The site on this target, a type II toxin-antitoxin system HicB family antitoxin from a Burkholderiales bacterium, posed a problem of mixed chemistry. Its strands carried small nonpolar and neutral polar side chains, while a helix and nearby loops were rich in carboxylates. A 71-residue helical minibinder had to cover the one surface without stranding the charges of the other. Every structure and binding effect described here was predicted by computation, not measured.

Target sequence: MERFEYAVKLATAEEGGFVVTCRDLPQLVTQGEDEADALKEAVDAMDEVFAAYMLQGMTFPAPTKAKRGERLVAPPAETVAKAALYVAMREAGITKVQLAKKLGVDEKEVRRLLDPHYGSKLPRIAQAIDALGHRLVIGLETA

Starting binder, the first incumbent: DKEKYDKLLKEVRKLFEKAGFKITEEEWEEVVKFAEKATKKSKAVAKYFKDPDFLFLALRQEIKRLRRKKR

Computed backbone of the complex, before any changes:
Amino acid sequence: MERFEYAVKLATAEEGGFVVTCRDLPQLVTQGEDEADALKEAVDAMDEVFAAYMLQGMTFPAPTKAKRGERLVAPPAETVAKAALYVAMREAGITKVQLAKKLGVDEKEVRRLLDPHYGSKLPRIAQAIDALGHRLVIGLETA
Amino acid sequence: DKEKYDKLLKEVRKLFEKAGFKITEEEWEEVVKFAEKATKKSKAVAKYFKDPDFLFLALRQEIKRLRRKKR
Repeated sequence: MERFEYAVKLATAEEGGFVVTCRDLPQLVTQGEDEADALKEAVDAMDEVFAAYMLQGMTFPAPTKAKRGERLVAPPAETVAKAALYVAMREAGITKVQLAKKLGVDEKEVRRLLDPHYGSKLPRIAQAIDALGHRLVIGLETA
Repeated sequence: DKEKYDKLLKEVRKLFEKAGFKITEEEWEEVVKFAEKATKKSKAVAKYFKDPDFLFLALRQEIKRLRRKKR
């Protein structure tokens, strides 16, 4: 099962607040005034890192286990869904044109589903994932 | 390595100009402080911030954060 959660480290700063880093996503470097703010900023920063990975054709690294004191963070749910579709397409080795044919839609529709800056409905993203032989699973875990 | 650090910062500043991403002198001072703060807290960040493209992305993100907090 692919997970789009990554462990972040919150390091206290002498100047106050926290510096946030992510071992698995080196591009993620941000900060917050307190723990809650730092985690909010981590979500936003991870959202941008995910977008950059998808736009640049990069491979998402496998998440490593959270170490003591680290916190698990994911970007917003829509971004996770688009990342899942992105990974499913890369694993299948299928083009956007081929996926569009499978779905009976224009290639432009597939480009929108994969566009991190375009809003897409979850059922549409899930349908595309299903067409690639994967299933989007949404779970609820205790914090 | 003040000289290397100053050269790196000048290169990043040029990347902001190339991108057409206008920043104020106050914003620049704040993001330089952020970079120094972050490198003190992580050896990995200190290594990655030697790459001007990597540093540029991190500083751009920090400017966006500052602008969100200002609202």

With F49Y and F54W in place, the target was predicted to be engaged far worse than by the incumbent. In binder helix 3, Tyr49 lay against target Val29 as Phe49 had. In helix 4, Trp54 kept Phe54's contact with target Gln27 but left Pro26 for Ala52, Tyr53 and Met58, while binder Val45 lost target Val29. The larger rings may have shifted the binder's seating, though neither swap could be blamed alone.

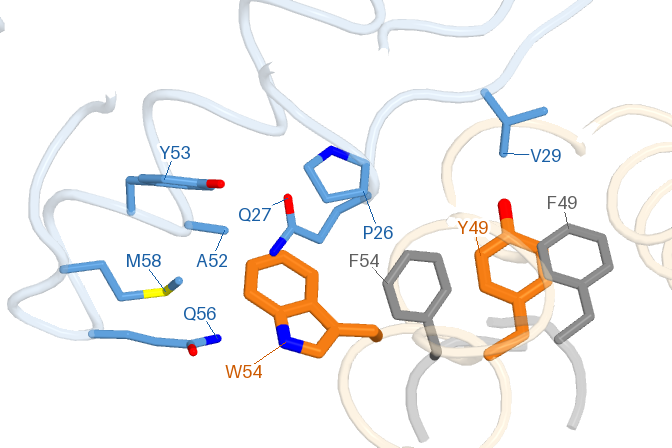
F49Y and F54W near target Pro26, Gln27, Val29 and Ala52, with old side chains gray, new ones orange and target residues blue. In every panel, a dashed line is a polar contact in that particular model; the text follows the consensus of the predictions, so the two can differ.

F34Y was a large predicted regression from the incumbent. Phe34, in binder helix 2, had rested across target Val29, Thr30 and Gln31. Tyr34 could not be placed reliably, so any cost of burying or accommodating its hydroxyl remained conjecture.

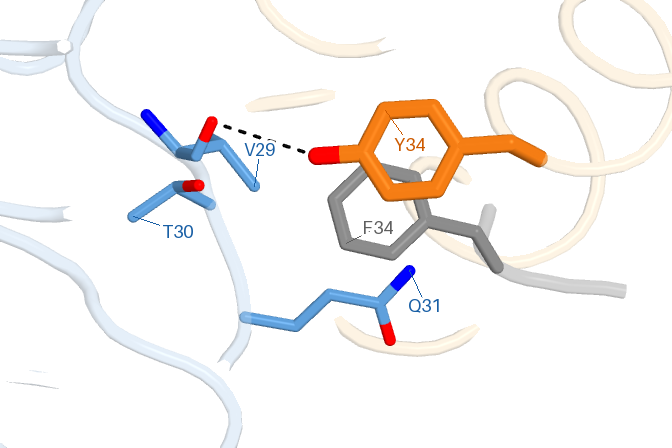
F34Y with target Val29, Thr30 and Gln31.

The mutant carrying K37R and F54Y underperformed the incumbent in the calculation. In binder helix 2, Arg37 retained the lysine's contact with target Val19 and hydrogen bond to Gln31. It gained a salt bridge to Glu15 but gave up Ala13 and the backbone bond to Gly16. Binder Tyr54 still covered target Pro26 and Gln27. The new charge pair did not deliver a net gain, and the two swaps' effects were inseparable.

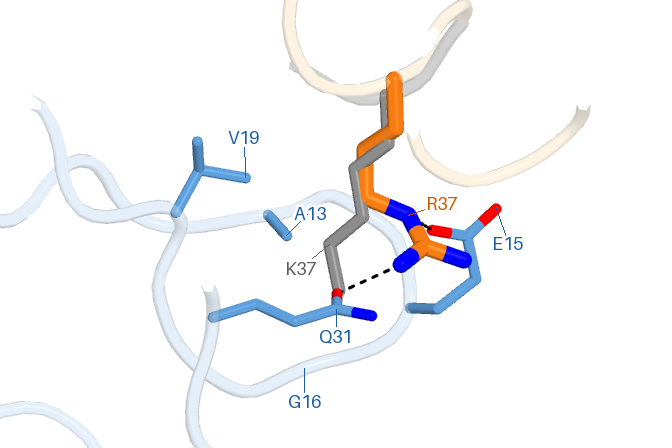
K37R with target Ala13, Glu15, Gly16, Val19 and Gln31.

Next to the incumbent, the Q61Y mutant was expected to bind about equally well. Gln61, in binder helix 4, had only grazed Ala45 and Glu48 on the target helix. Tyr61 settled against Glu48, but a ring on that acidic side chain apparently added little, and the swap was dropped.

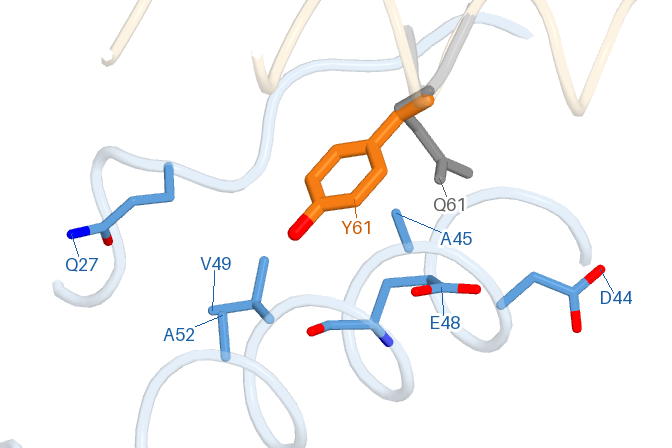
Q61Y with target Asp44, Ala45, Glu48 and Val49.

With F21I and A44Q, the modelled binder engaged the target better than the incumbent did. Binder loop position 21 made no lasting target contact with either side chain. In helix 3, Ala44 had made none either, but the longer Gln44 hydrogen-bonded to the backbone of target Cys22 and leaned on Pro26. An amide suits exposed loop backbone, making this the likelier source of the gain, although it was not tested alone. Both swaps entered the incumbent.

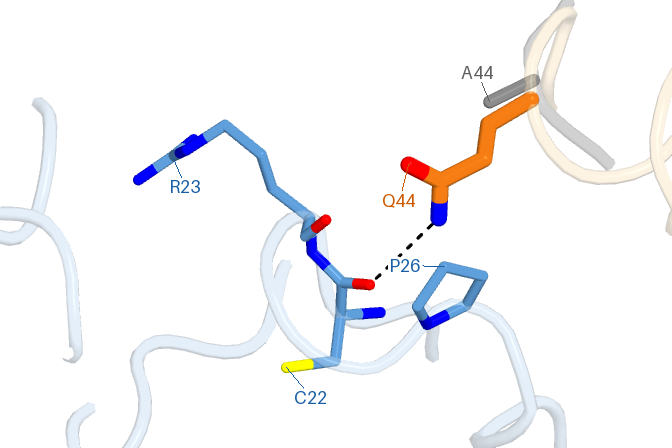
A44Q with target Cys22, Arg23 and Pro26.

R60K brought essentially no predicted change from the incumbent. Neither side chain at this position in binder helix 4 held a persistent contact with the target, and the positive charge was conserved. Arg60 stayed.

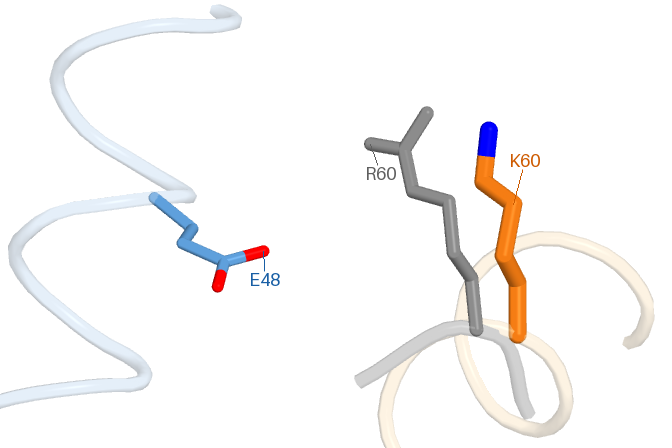
R60K with target Glu48.

The E62L mutant underperformed the incumbent by a wide computed margin. Glu62, in binder helix 4, had both lain against target Gln31 and hydrogen-bonded to it. Leu62, which has no polar group, merely brushed Thr30 and Gln31. Binder Arg65 also left target Gln31, forming a salt bridge with Glu41. The target's amide thus seemed to have lost well-placed partners.

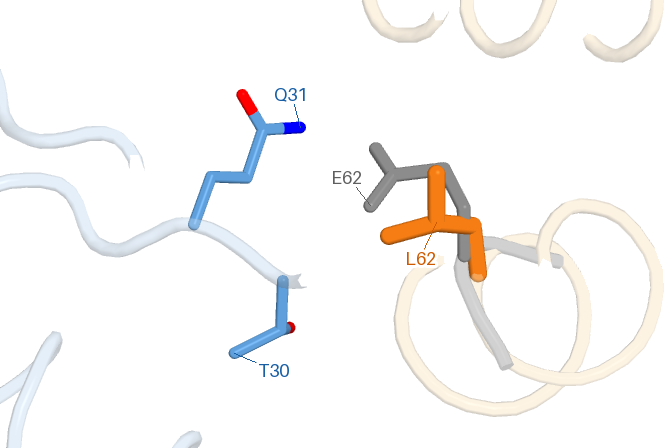
E62L with target Thr30 and Gln31.

Beside the incumbent, the E62R mutant was predicted to bind far worse. Binder Arg62 reached target Gln31 but lacked the glutamate's hydrogen bond, and binder Arg65 again left Gln31 and paired with target Glu41. Length and polarity were not enough, perhaps because a guanidinium cannot accept a hydrogen bond as a carboxylate does.

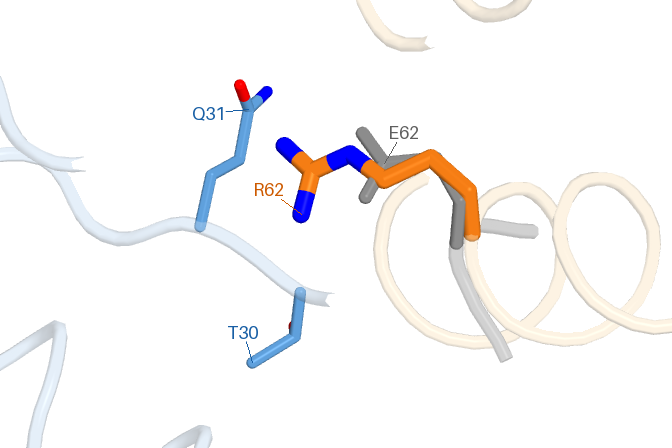
E62R with target Thr30 and Gln31.

With K37Q and R68A in place, predicted engagement was far poorer than the incumbent's. Binder Lys37, which in this incumbent paired with target Glu15, touched Val19 and bonded to Gln31, gave way to a glutamine that sat against Ala13 and Glu14 and bonded to the latter's backbone. In binder helix 4, Ala68 lost the arginine's salt bridges to target Glu41 and Asp44. Removing positive charge opposite an acidic surface plausibly explained the loss, though each swap's share was unknown.

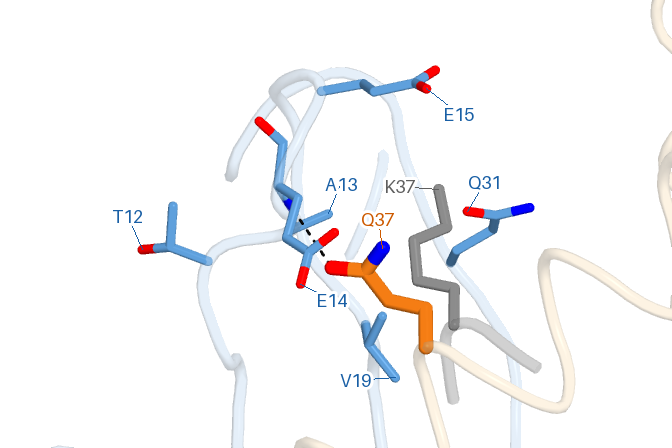
K37Q with target Ala13, Glu14, Glu15, Val19 and Gln31.

E62Y came out as a steep regression from the incumbent in the model. Like the glutamate, binder Tyr62 touched and hydrogen-bonded to target Gln31, while binder Arg65 moved off Gln31 and bonded to the backbone of target Val29. A hydrogen bond alone was therefore insufficient, and the glutamate's shape or charge probably mattered too.

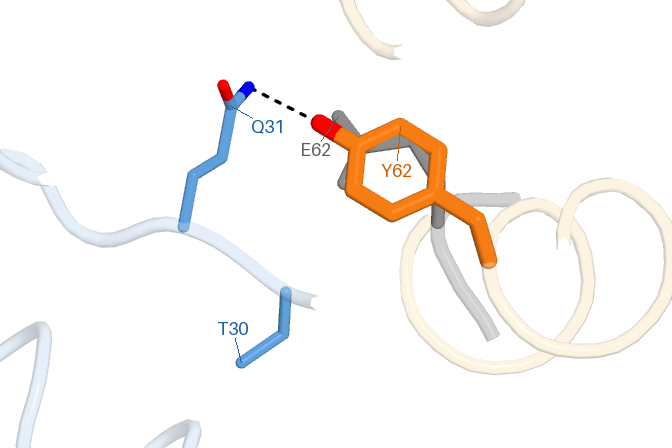
E62Y with target Thr30 and Gln31.

Together, A38R and Y48F were computed to underperform the incumbent badly. In binder helix 2, Ala38 had scarcely reached target Val19 and Val29. Arg38 paired with target Glu15, covered Val19 and bonded to Gln31, but binder Lys37 lost Val19 and Gln31, and binder Phe34 lost target Thr30. In helix 3, Phe48 stayed on target Pro26 as the tyrosine had. The arginine appeared to displace its neighbors, although the missing hydroxyl could also have contributed.

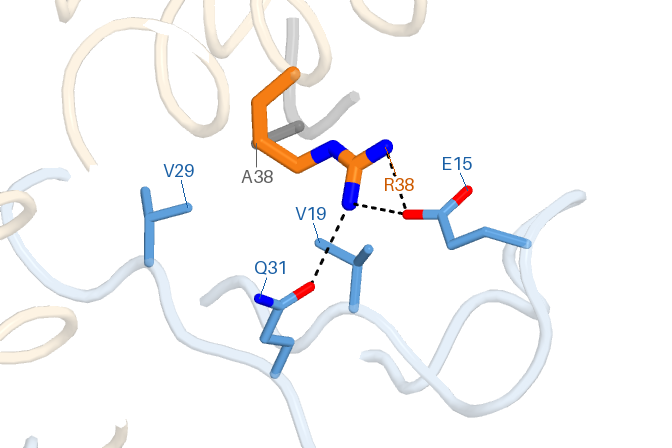
A38R with target Glu15, Val19, Val29 and Gln31.

Next to the incumbent, the E62M mutant was expected to bind worse. Binder Met62 lay along target Thr30 and Gln31 without the glutamate's hydrogen bond. Binder Arg65 gained a salt bridge to target Glu41, and binder Phe54 lost target Pro26. Unlike leucine, arginine and tyrosine, the slender methionine let Arg65 stay on Gln31, which might explain the milder penalty.

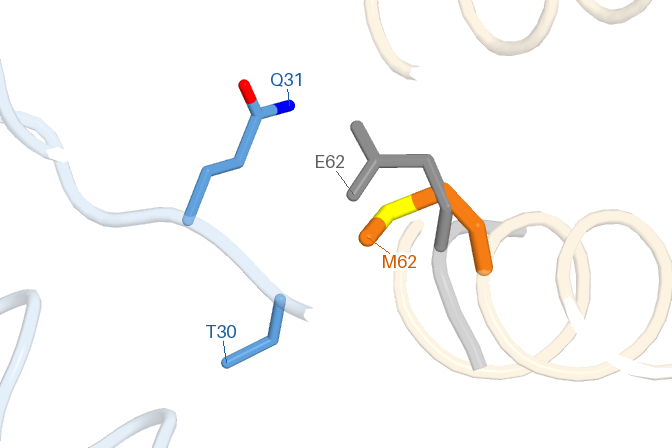
E62M with target Thr30 and Gln31.

With F49A in place, the target was predicted to be engaged about as well as by the incumbent. Binder Ala49 no longer reached target Val29, which suggested that the phenyl ring's contact there was worth little. With nothing gained, Phe49 was kept.

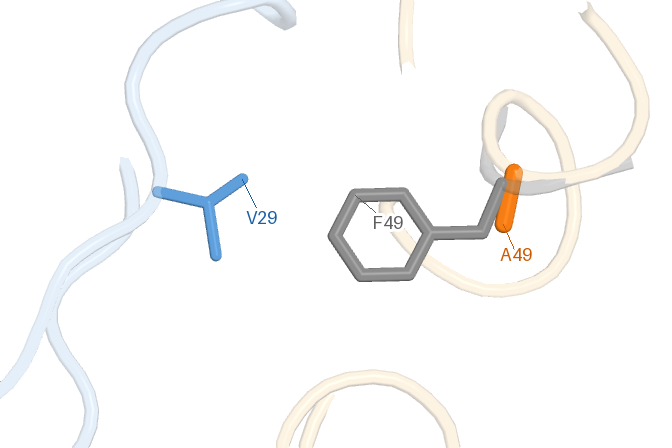
F49A with target Val29.

L57F was a predicted improvement on the incumbent. Leu57, in binder helix 4, had touched only target Gln27. Phe57 kept that contact and extended to Glu48, Val49 and Ala52 on the target helix. The ring probably buried a nonpolar patch that leucine was too short to cover, and this mutant became the incumbent.

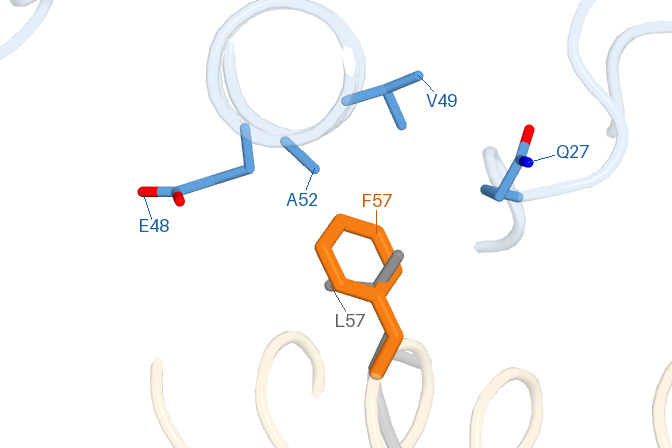
L57F with target Gln27, Glu48, Val49 and Ala52.

The combination of K37Q, F54T and K69R underperformed the incumbent in the prediction. Binder Gln37 kept target Ala13 and Val19 but traded the lysine's hydrogen bond to Gln31 for one to the Glu14 backbone. Binder Thr54 lost the ring's hold on target Pro26 and Gln27. In binder helix 4, Arg69 added target Glu33 to the lysine's salt bridges with Asp37 and Glu41. That wider pairing apparently failed to repay the losses, though no swap was isolated.

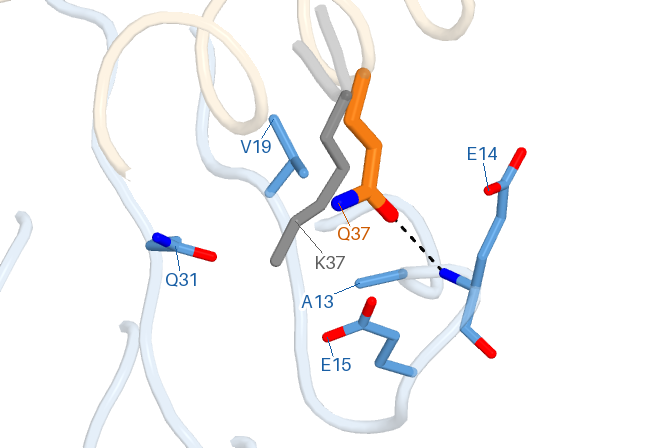
K37Q with target Ala13, Glu14, Glu15, Val19 and Gln31.

Compared with the incumbent, the mutant with V45A, A58V and Q61I was predicted to bind better. Shortening binder Val45 removed its contact with target Val29, while Val58 in binder helix 4 reached Val29, which Ala58 had not. Binder Ile61 kept the glutamine's contact with target Glu48 and added Ala45. Branched aliphatic groups may have fitted these shallow surfaces more snugly, but the credit belonged to the set, and all three swaps were kept.

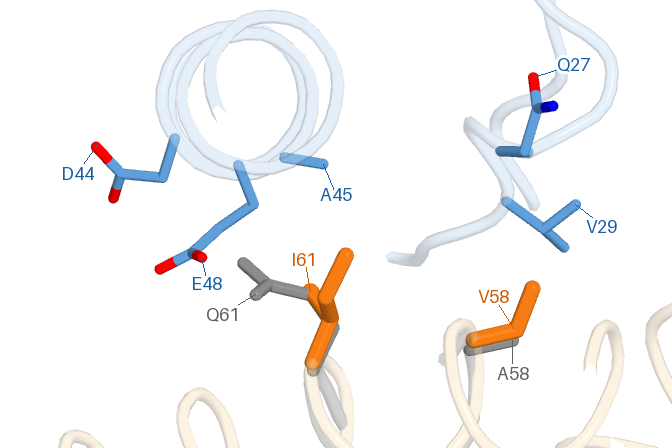
A58V and Q61I with target Gln27, Val29, Asp44, Ala45 and Glu48.

That mutant was the best design overall. It carried F21I, A44Q, V45A, L57F, A58V and Q61I, had a confidently modelled interface, and was predicted to bind far better than the starting binder.

Final binder: DKEKYDKLLKEVRKLFEKAGIKITEEEWEEVVKFAEKATKKSKQAAKYFKDPDFLFFVLRIEIKRLRRKKR

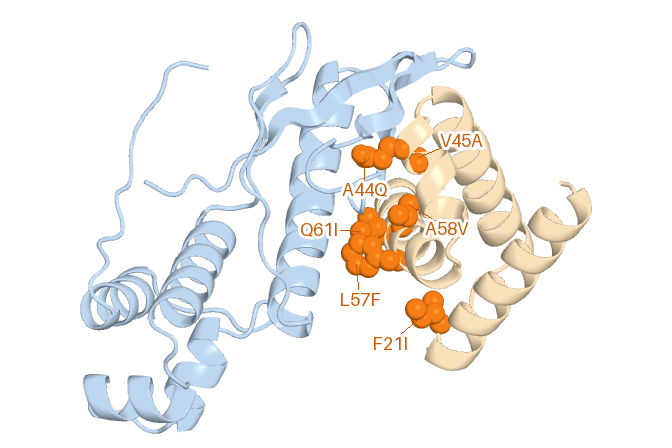
The whole final complex, with the target pale blue, the binder pale orange and side chains that differ from the start as orange spheres.

The predictions favored a fitted nonpolar center. Single swaps supported binder Phe34 over the target's Val29–Gln31 strand and Phe57 against target Gln27, Val49 and Ala52. Combined swaps supported keeping binder Phe54 on target Pro26 and adding compact aliphatic side chains at binder 58 and 61, facing target Val29 and Ala45. Binder positions 49 and 60 tolerated the alanine and lysine tried there.

Around that center, the predictions favored specific polar partners, above all binder Glu62 at target Gln31. Less direct evidence favored binder Lys37 between target Glu15 and Gln31, and an amide at binder 44 for the target's Cys22 backbone. Binder Lys64, Arg68 and Lys69 supplied positive charge opposite the acidic target helix. The changes to avoid in the binder were replacing Glu62 and adding a hydroxyl to Phe34 and, more tentatively, enlarging Phe54, crowding position 38 or removing charge at 37 and 68. A new salt bridge was no assurance of better predicted binding when existing contacts were lost along the way.